A binder for the bacterial transcriptional regulator SarZ faces a chemically mixed site: a largely helical surface where aromatic and aliphatic side chains lie among charged ones. It must cover the nonpolar groups without leaving their polar neighbors stripped of water and unpartnered. Nothing here is measured, since both the structures and the outcomes are computed predictions.

Target sequence: MGIELKLFISLNKTVNSFTKKTNKIVTQYDITYSQFAVLEVLYHKGALSLGEVKEKILSSSGTIAIIIKNLEKNDLIVKFQDNKDKRKYILKLTTKGMNLISEVFPKNEEMIINSMNVLNFAEQEYMLNCLKKITGYKR

Starting nanobody: QVQLVESGGGLVQPRGSLRLSCAASGFILSRLYVSWYRQAPGKEREMVSTISRNSKNINYSDSVKGRFTISRDNAKNTVYLHMNSLKPEDTAVYYCNAVSQFWDPWGQGTQVTVSS

Predicted starting complex, target first:
Amino acid sequence: MGIELKLFISLNKTVNSFTKKTNKIVTQYDITYSQFAVLEVLYHKGALSLGEVKEKILSSSGTIAIIIKNLEKNDLIVKFQDNKDKRKYILKLTTKGMNLISEVFPKNEEMIINSMNVLNFAEQEYMLNCLKKITGYKR
Amino acid sequence: QVQLVESGGGLVQPRGSLRLSCAASGFILSRLYVSWYRQAPGKEREMVSTISRNSKNINYSDSVKGRFTISRDNAKNTVYLHMNSLKPEDTAVYYCNAVSQFWDPWGQGTQVTVSS
């Protein structure tokens, strides 16, 4: 009894540890973790509808409207109506937002890679396959 | 719609060559780590090669080192896998994967068959 619960606790601690490290980076740029997630999605995918951003960044975020509002206030994104569907809003990075995320994203990526390198390649592959089994994620 | 599309697979003789392409639409591939994976029938998907955003960090699995070369063409939003000296054990569906912190899109795969 307990190794399943120890694994669950360890997974949560691992996520919290990465979240703390990401927060240490993003706060240097005066943004939150949630703001970083929105900026990163737009950085990779370009302009997206509000609904698409909501689907991609979090499954449980009830605060997406506040996150978007604050990003607009800080001139990191713009929001405008879709020309073809006036009920849709489109989000896009500003020049300031692009410059910011272009610096933050590589730093956070490097942090993740360095943090994972306490595991060798075989250990990383084994852990990844185990996590896929637990979640049912086939890819 | 965000997609990765693999192409260039086919039937090839042993010791032959193929070039696979992984083209991205709906996003900028040069901003992501890109990997080629392969999966033979009844086997688990395995990493073949990876290329970093700036192409400075390139990795190959031991089974393909010296035979395969990964490269990137940012102007075409495409990553390639140049496959030389092909062997029957290279027969698999080859998948392209791009990875960021928050999502990891996959292509649908391209079949490579090396006949004897």
């Amino acid at each position: 009894m307990g190794i399943e619960l120890k694994l669950f606790i360890s997974l949560n601690k691992t996520v919290n540890s990465f979240t703390k490290k990401t927060n240490k980076i993003v706060t240097q740029y005066d943004i939150t973790y949630s703001q970083f997630a929105v900026l990163e999605v737009l950085y990779h995918k370009g302009a997206l509808s509000l609904g698409e951003v909501k689907e991609k960044i979090l499954s449980s975020s009830g605060t997406i409207a506040i996150i978007i509002k604050n990003l607009e206030k800080n001139d990191l994104i713009v929001k405008f109506q879709d020309n073809k569907d006036k009920r849709k809003y489109i989000l896009k990075l500003t020049t300031k937002g692009m410059n910011l995320i272009s610096e933050v994203f590589p730093k956070n990526e490097e942090m993740i890679i360095n943090s994972m390198n306490v595991l060798n390649f075989a250990e990383q592959e084994y852990m990844l396959n185990c996590l896929k089994k637990i979640t049912g994620y086939k890819r | 719609q965000v997609q990765l599309v693999e192409s260039g697979g086919g039937l090839v003789q042993p010791r032959g060559s193929l070039r696979l392409s992984c083209a991205a639409s709906g996003f900028i591939l040069s901003r992501l780590y890109v990997s080629w994976y392969r999966q033979a029938p009844g086997k688990e998907r395995e990493m073949v090669s990876t290329i970093s955003r700036n192409s400075k960090n390139i990795n190959y699995s031991d089974s393909v080192k010296g035979r395969f070369t990964i490269s990137r063409d940012n102007a075409k939003n495409t990553v390639y896998l140049h496959m030389n000296s092909l062997k029957p054990e290279d027969t698999a569906v080859y998948y392209c994967n791009a990875v960021s912190q928050f999502w990891d899109p996959w292509g649908q795969g391209t079949q490579v068959t090396v006949s004897s």

Numbering is sequential along each chain and follows no antibody convention. Each mutant is made from, and compared with, the incumbent, the best design so far.

## Mutant 1: position 28

The replacement is I to D at position 28, in CDR1, and predicted affinity improves. Both side chains only graze target H44, so the contacts do not explain the gain. D28 is carried forward.

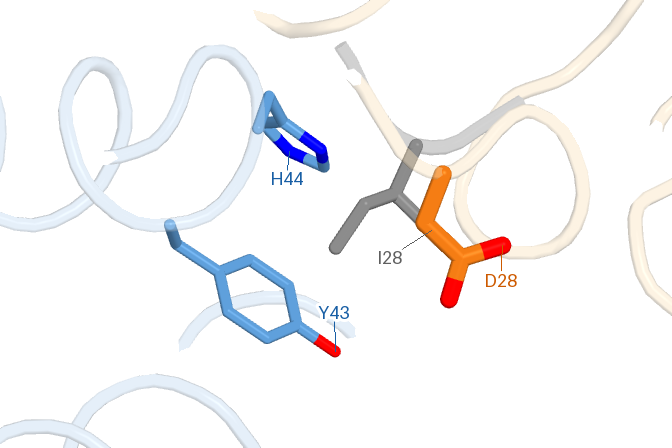
I to D at position 28 near target Y43 and H44, with the old side chain gray, the new one orange and target residues blue. Only one of the repeated predictions is pictured each time, with dashes for its possible hydrogen bonds; only those that persist from model to model count as bonds in the text.

## Mutant 2: position 32

When L to F at position 32 is modeled, the complex is greatly stabilized. Either CDR1 residue rests against target H44, but a flat ring may fit the imidazole better. Binder R31 gains a backbone hydrogen bond to H44 and binder F102 reaches target V41 and I57, while binder S100 and Q101 lose some contacts. F32 joins the incumbent.

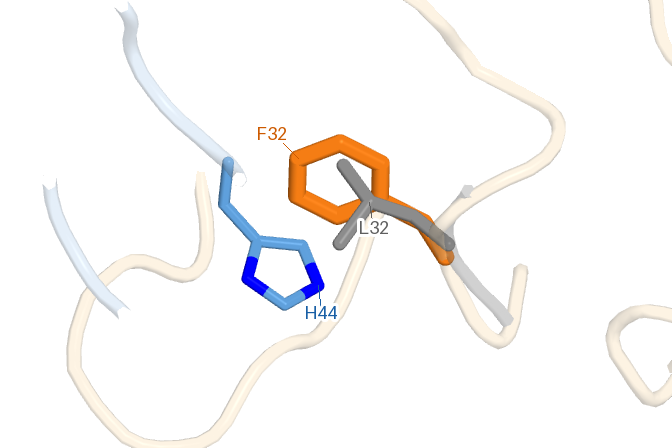
L to F at position 32, beside target H44.

## Mutant 3: position 31

The verdict on R to Y at position 31 is sharply reduced predicted binding. The CDR1 arginine lies along target Y43 and hydrogen-bonds to its backbone, while its own backbone bonds to target H44. The mutant cannot be placed reliably, so tyrosine's contacts are unknown. R31 stays.

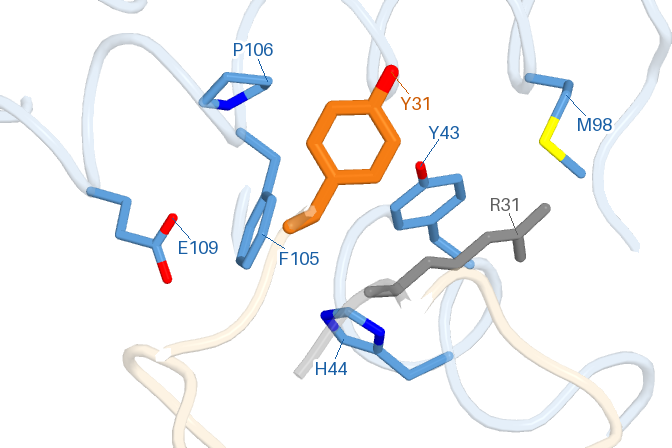
R to Y at position 31, with target Y43, H44 and M98.

## Mutant 4: position 27

For the mutant with F to W at position 27, predicted affinity declines. The CDR1 phenylalanine brushes target H44, whereas tryptophan finds no lasting contact, although binder R53 now meets target P106. The larger ring may suit the loop less well, and F27 remains.

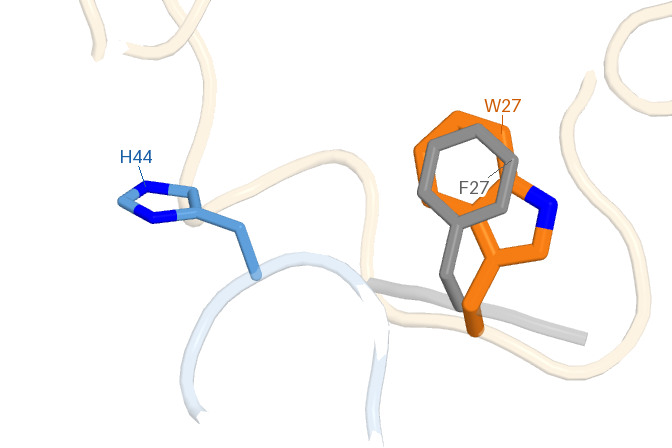
F to W at position 27, near target H44.

## Mutant 5: positions 100, 101 and 103

CDR3 receives S to Q at position 100, Q to D at position 101 and W to E at position 103, and predicted affinity worsens greatly. Q100 still touches target H44, but D101 loses glutamine's hydrogen bonds to target Y33, E40 and N108. E103 bonds to target Y137, leaving the H44 and K45 surface that tryptophan covers. The binder shifts, taking its F102 from target A37, E40 and V41 to L128 and K132. This mutant cannot apportion the blame, and nothing is kept.

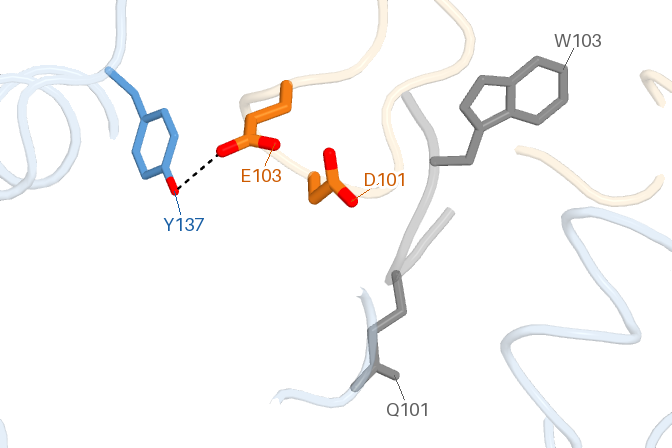
Q to D at position 101 and W to E at position 103 near target Y137, with the old binder overlaid on the new pose.

## Mutant 6: position 103

When W to Y at position 103 is modeled, the complex is destabilized. Both CDR3 rings lie against target H44 and K45, but the broader indole may cover them more fully. W103 is retained.

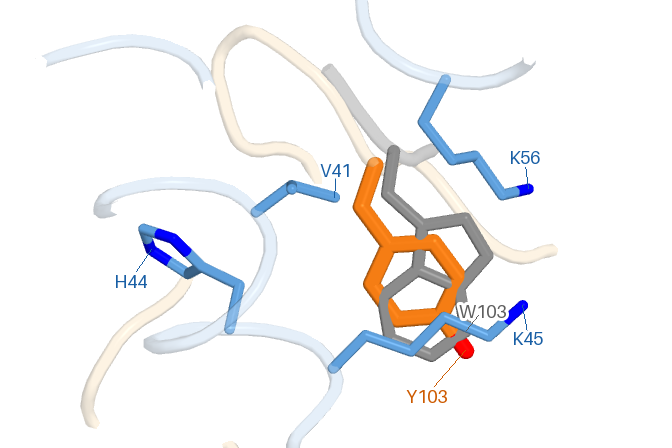
W to Y at position 103, with target V41, H44, K45 and K56.

## Mutant 7: position 32

The verdict on F to Y at position 32 is reduced predicted binding. Tyrosine keeps the contact with target H44 and adds a hydrogen bond to its backbone. That bond may not repay the cost of removing water from the hydroxyl. F32 stays.

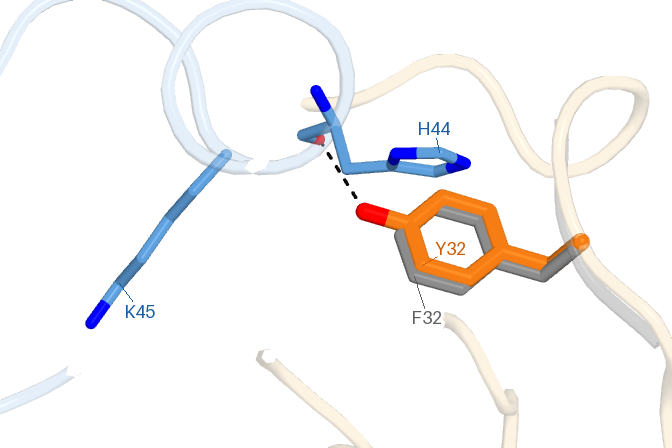
F to Y at position 32, beside target H44 and K45.

## Mutant 8: position 100

For S to Q at position 100 alone, predicted affinity declines steeply. Glutamine retains serine's contact with target H44 and also hydrogen-bonds to target E40, while binder Q101 loses its bonds to E40 and target N108. The longer side chain plausibly crowds this part of CDR3. S100 remains.

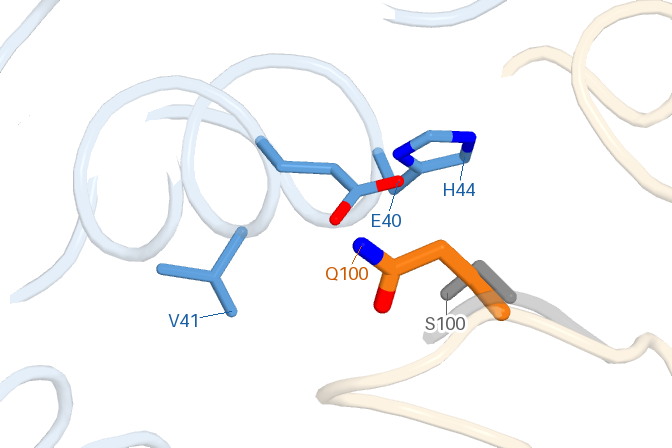
S to Q at position 100, with target E40, V41 and H44.

## Mutant 9: position 53

CDR2 receives R to S at position 53, and predicted affinity improves. Arginine touches target F105 and forms a salt bridge with target E109, whereas serine hydrogen-bonds to E109 through both side chain and backbone. Binder M47, N57 and S61 gain contacts with target E125, I113 and F121, respectively, suggesting that a small residue lets this face settle closer. CDR3 gives up a bond to target N108 and a ring contact with target E40. S53 is carried forward.

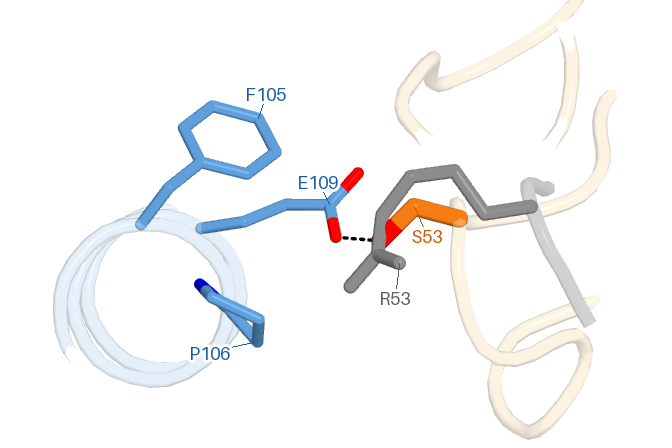
R to S at position 53, with target F105, P106 and E109.

## Mutant 10: positions 57, 100 and 104

When N to F at position 57, S to N at position 100 and D to T at position 104 are modeled together, the complex is strongly destabilized. In CDR2, F57 extends the contact with target I113 to E110 and N114. In CDR3, N100 adds a hydrogen bond to target H44, but T104 lacks aspartate's bond to target Y137. Binder F32 also leaves H44, and binder Q101 loses its bonds to target Y33 and E40. The effects cannot be separated, and the incumbent stands.

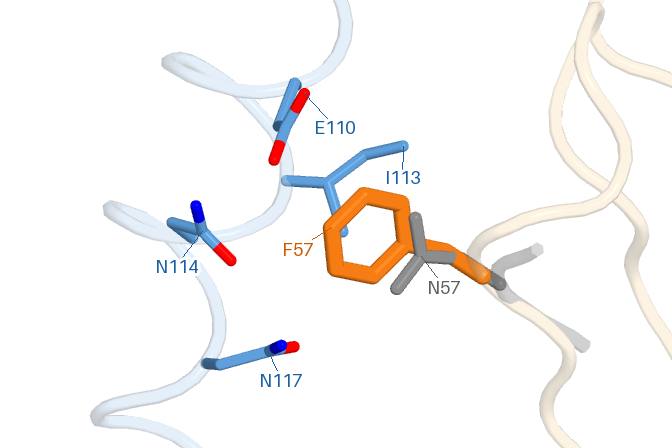
N to F at position 57, with target E110, I113, N114 and N117.

## Mutant 11: position 31

The verdict on R to Y at position 31, now alongside binder S53, is again much weaker predicted binding. Tyrosine keeps the contact with target Y43 and the backbone bond to target H44, but neither bonds to the Y43 backbone nor reaches target M98. Arginine's long, hydrogen-donating side chain therefore seems important, and it stays.

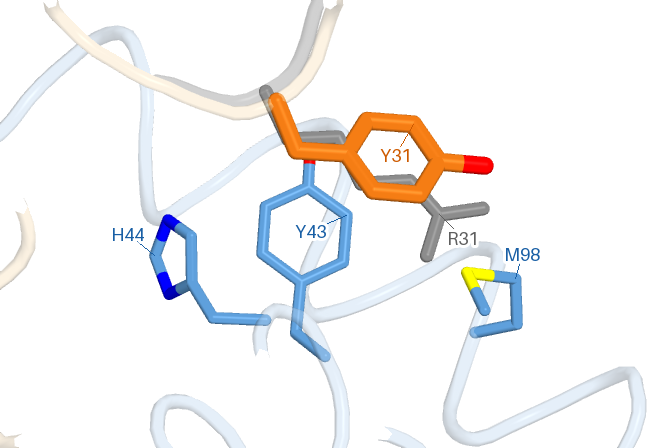
R to Y at position 31, beside target Y43, H44 and M98.

## Mutant 12: position 100

For the mutant with S to A at position 100, predicted affinity holds roughly steady. Alanine touches target H44 as serine does. Binder Q101 loses its bonds to target Y33 and E40, while binder F102 regains contact with E40. Small size appears to matter more than the hydroxyl. The incumbent keeps S100.

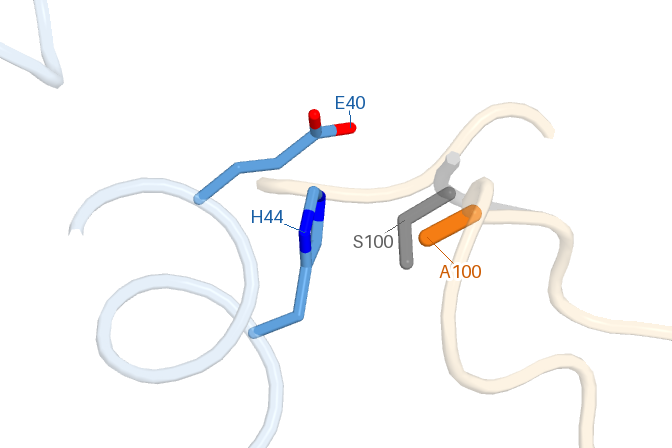
S to A at position 100, with target E40 and H44.

## Mutant 13: position 59

The replacement is N to D at position 59, in CDR2, and predicted affinity is about maintained. The similarly shaped side chains both rest on target F121, and binder Q101 loses its bond to target Y33 at no evident cost. N59 remains.

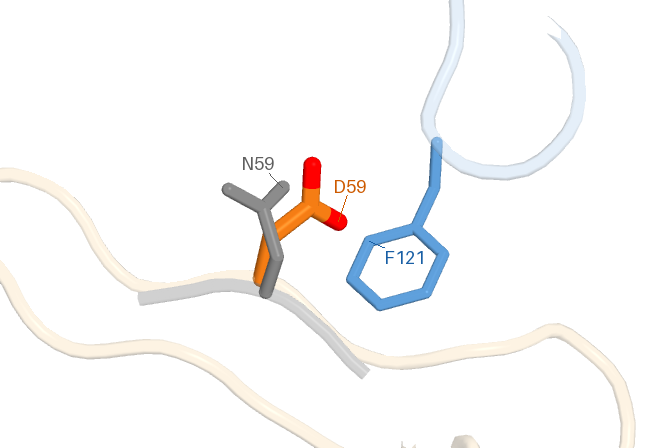
N to D at position 59, beside target F121.

## Mutant 14: positions 54, 101 and 102

When N to T at position 54, Q to L at position 101 and F to Y at position 102 are modeled together, the complex is stabilized. T54 in CDR2 stays peripheral, skimming target P106 as well as E109. In CDR3, L101 trades a hydrogen bond to target Y33 for packing against target F36 and E40, keeping its backbone bond to E40. Y102 meets target A37, V41, K56 and I57, just as phenylalanine does. Leucine's nonpolar contact is a plausible cause, but no mutant isolates it. All three replacements are carried forward.

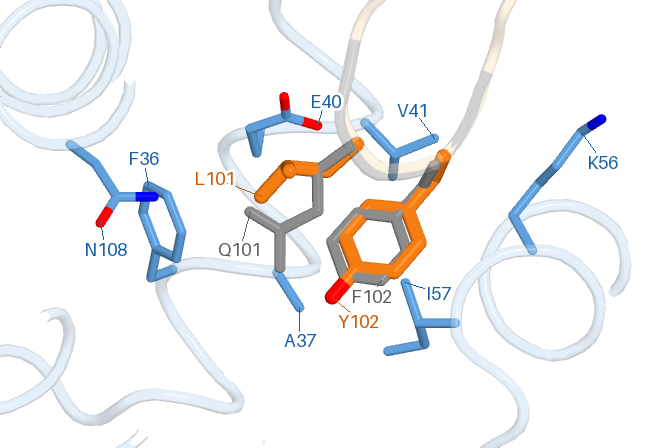
Q to L at position 101 and F to Y at position 102, with target F36, A37, E40, V41, K56 and I57.

## Mutant 15: position 53

The verdict on S to N at position 53 is reduced predicted binding. Asparagine touches target F105 and keeps a side-chain bond to target E109, but loses the backbone bond. Binder L101 also loses its backbone bond to target E40, despite added packing elsewhere. As with arginine, extra bulk may hinder a close approach. S53 stays.

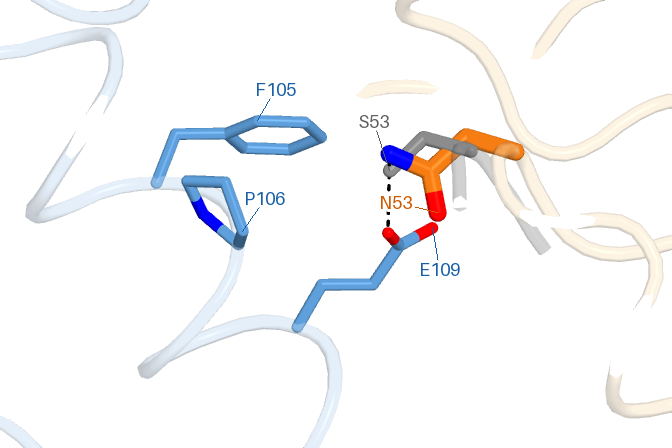
S to N at position 53, with target F105, P106 and E109.

## Mutant 16: positions 33, 52 and 102

For the mutant with Y to R at position 33, S to D at position 52 and Y to V at position 102, predicted affinity declines sharply. R33 in CDR1 keeps the contact with target I113. D52 in CDR2 also meets I113, which serine only skims, but brings negative charge near target E109 and E110. Of the CDR3 ring's target partners, V102 retains only V41, and binder N59 leaves target F121. Repulsion and lost packing may both contribute. None of the replacements is kept.

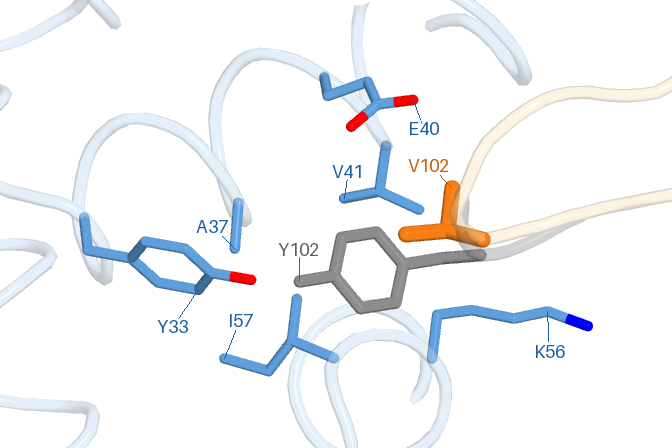
Y to V at position 102, with target A37, V41, K56 and I57.

## What the predictions favor

The best design is mutant 14, with a confidently modeled interface and far better predicted binding than the start. It carries the new residues D28, F32, S53, T54, L101 and Y102.

Final sequence: QVQLVESGGGLVQPRGSLRLSCAASGFDLSRFYVSWYRQAPGKEREMVSTISSTSKNINYSDSVKGRFTISRDNAKNTVYLHMNSLKPEDTAVYYCNAVSLYWDPWGQGTQVTVSS

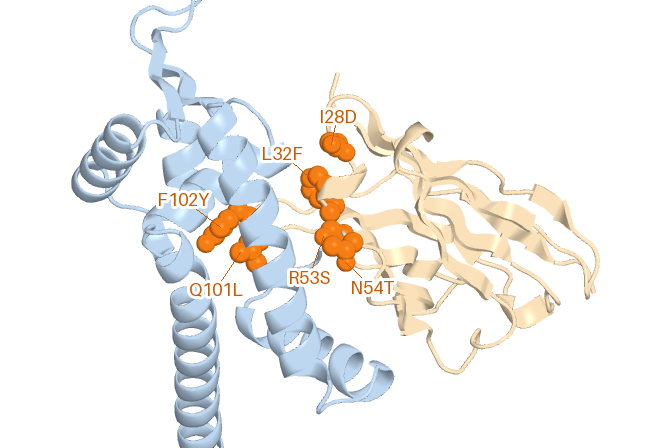
The final complex, with the target pale blue, the binder pale orange and side chains that differ from the start as orange spheres.

Around target Y43, H44 and K45, the predictions favor a binder with arginine at 31, phenylalanine at 32, tryptophan at 103 and a small residue, serine or alanine, at 100. Aspartate is preferred to isoleucine at 28, for no evident reason. The patch around target F36, A37, V41 and I57 accommodates leucine at binder position 101 and an aromatic ring at 102, though this evidence comes from combined replacements. Target E109 is best met by the small, hydrogen-bonding S53. Binder Y33 and N57 cover target I113, binder M47, N59 and S61 surround target F121, and binder D104 bonds to target Y137.

The predictions disfavor bulk at binder positions 53 and 100, tyrosine at 31, 32 or 103, tryptophan at 27 and, less certainly, negative charge beside target E109 and E110. An added hydrogen bond does not by itself improve predicted binding here: the side chain that makes it apparently has to fit as well.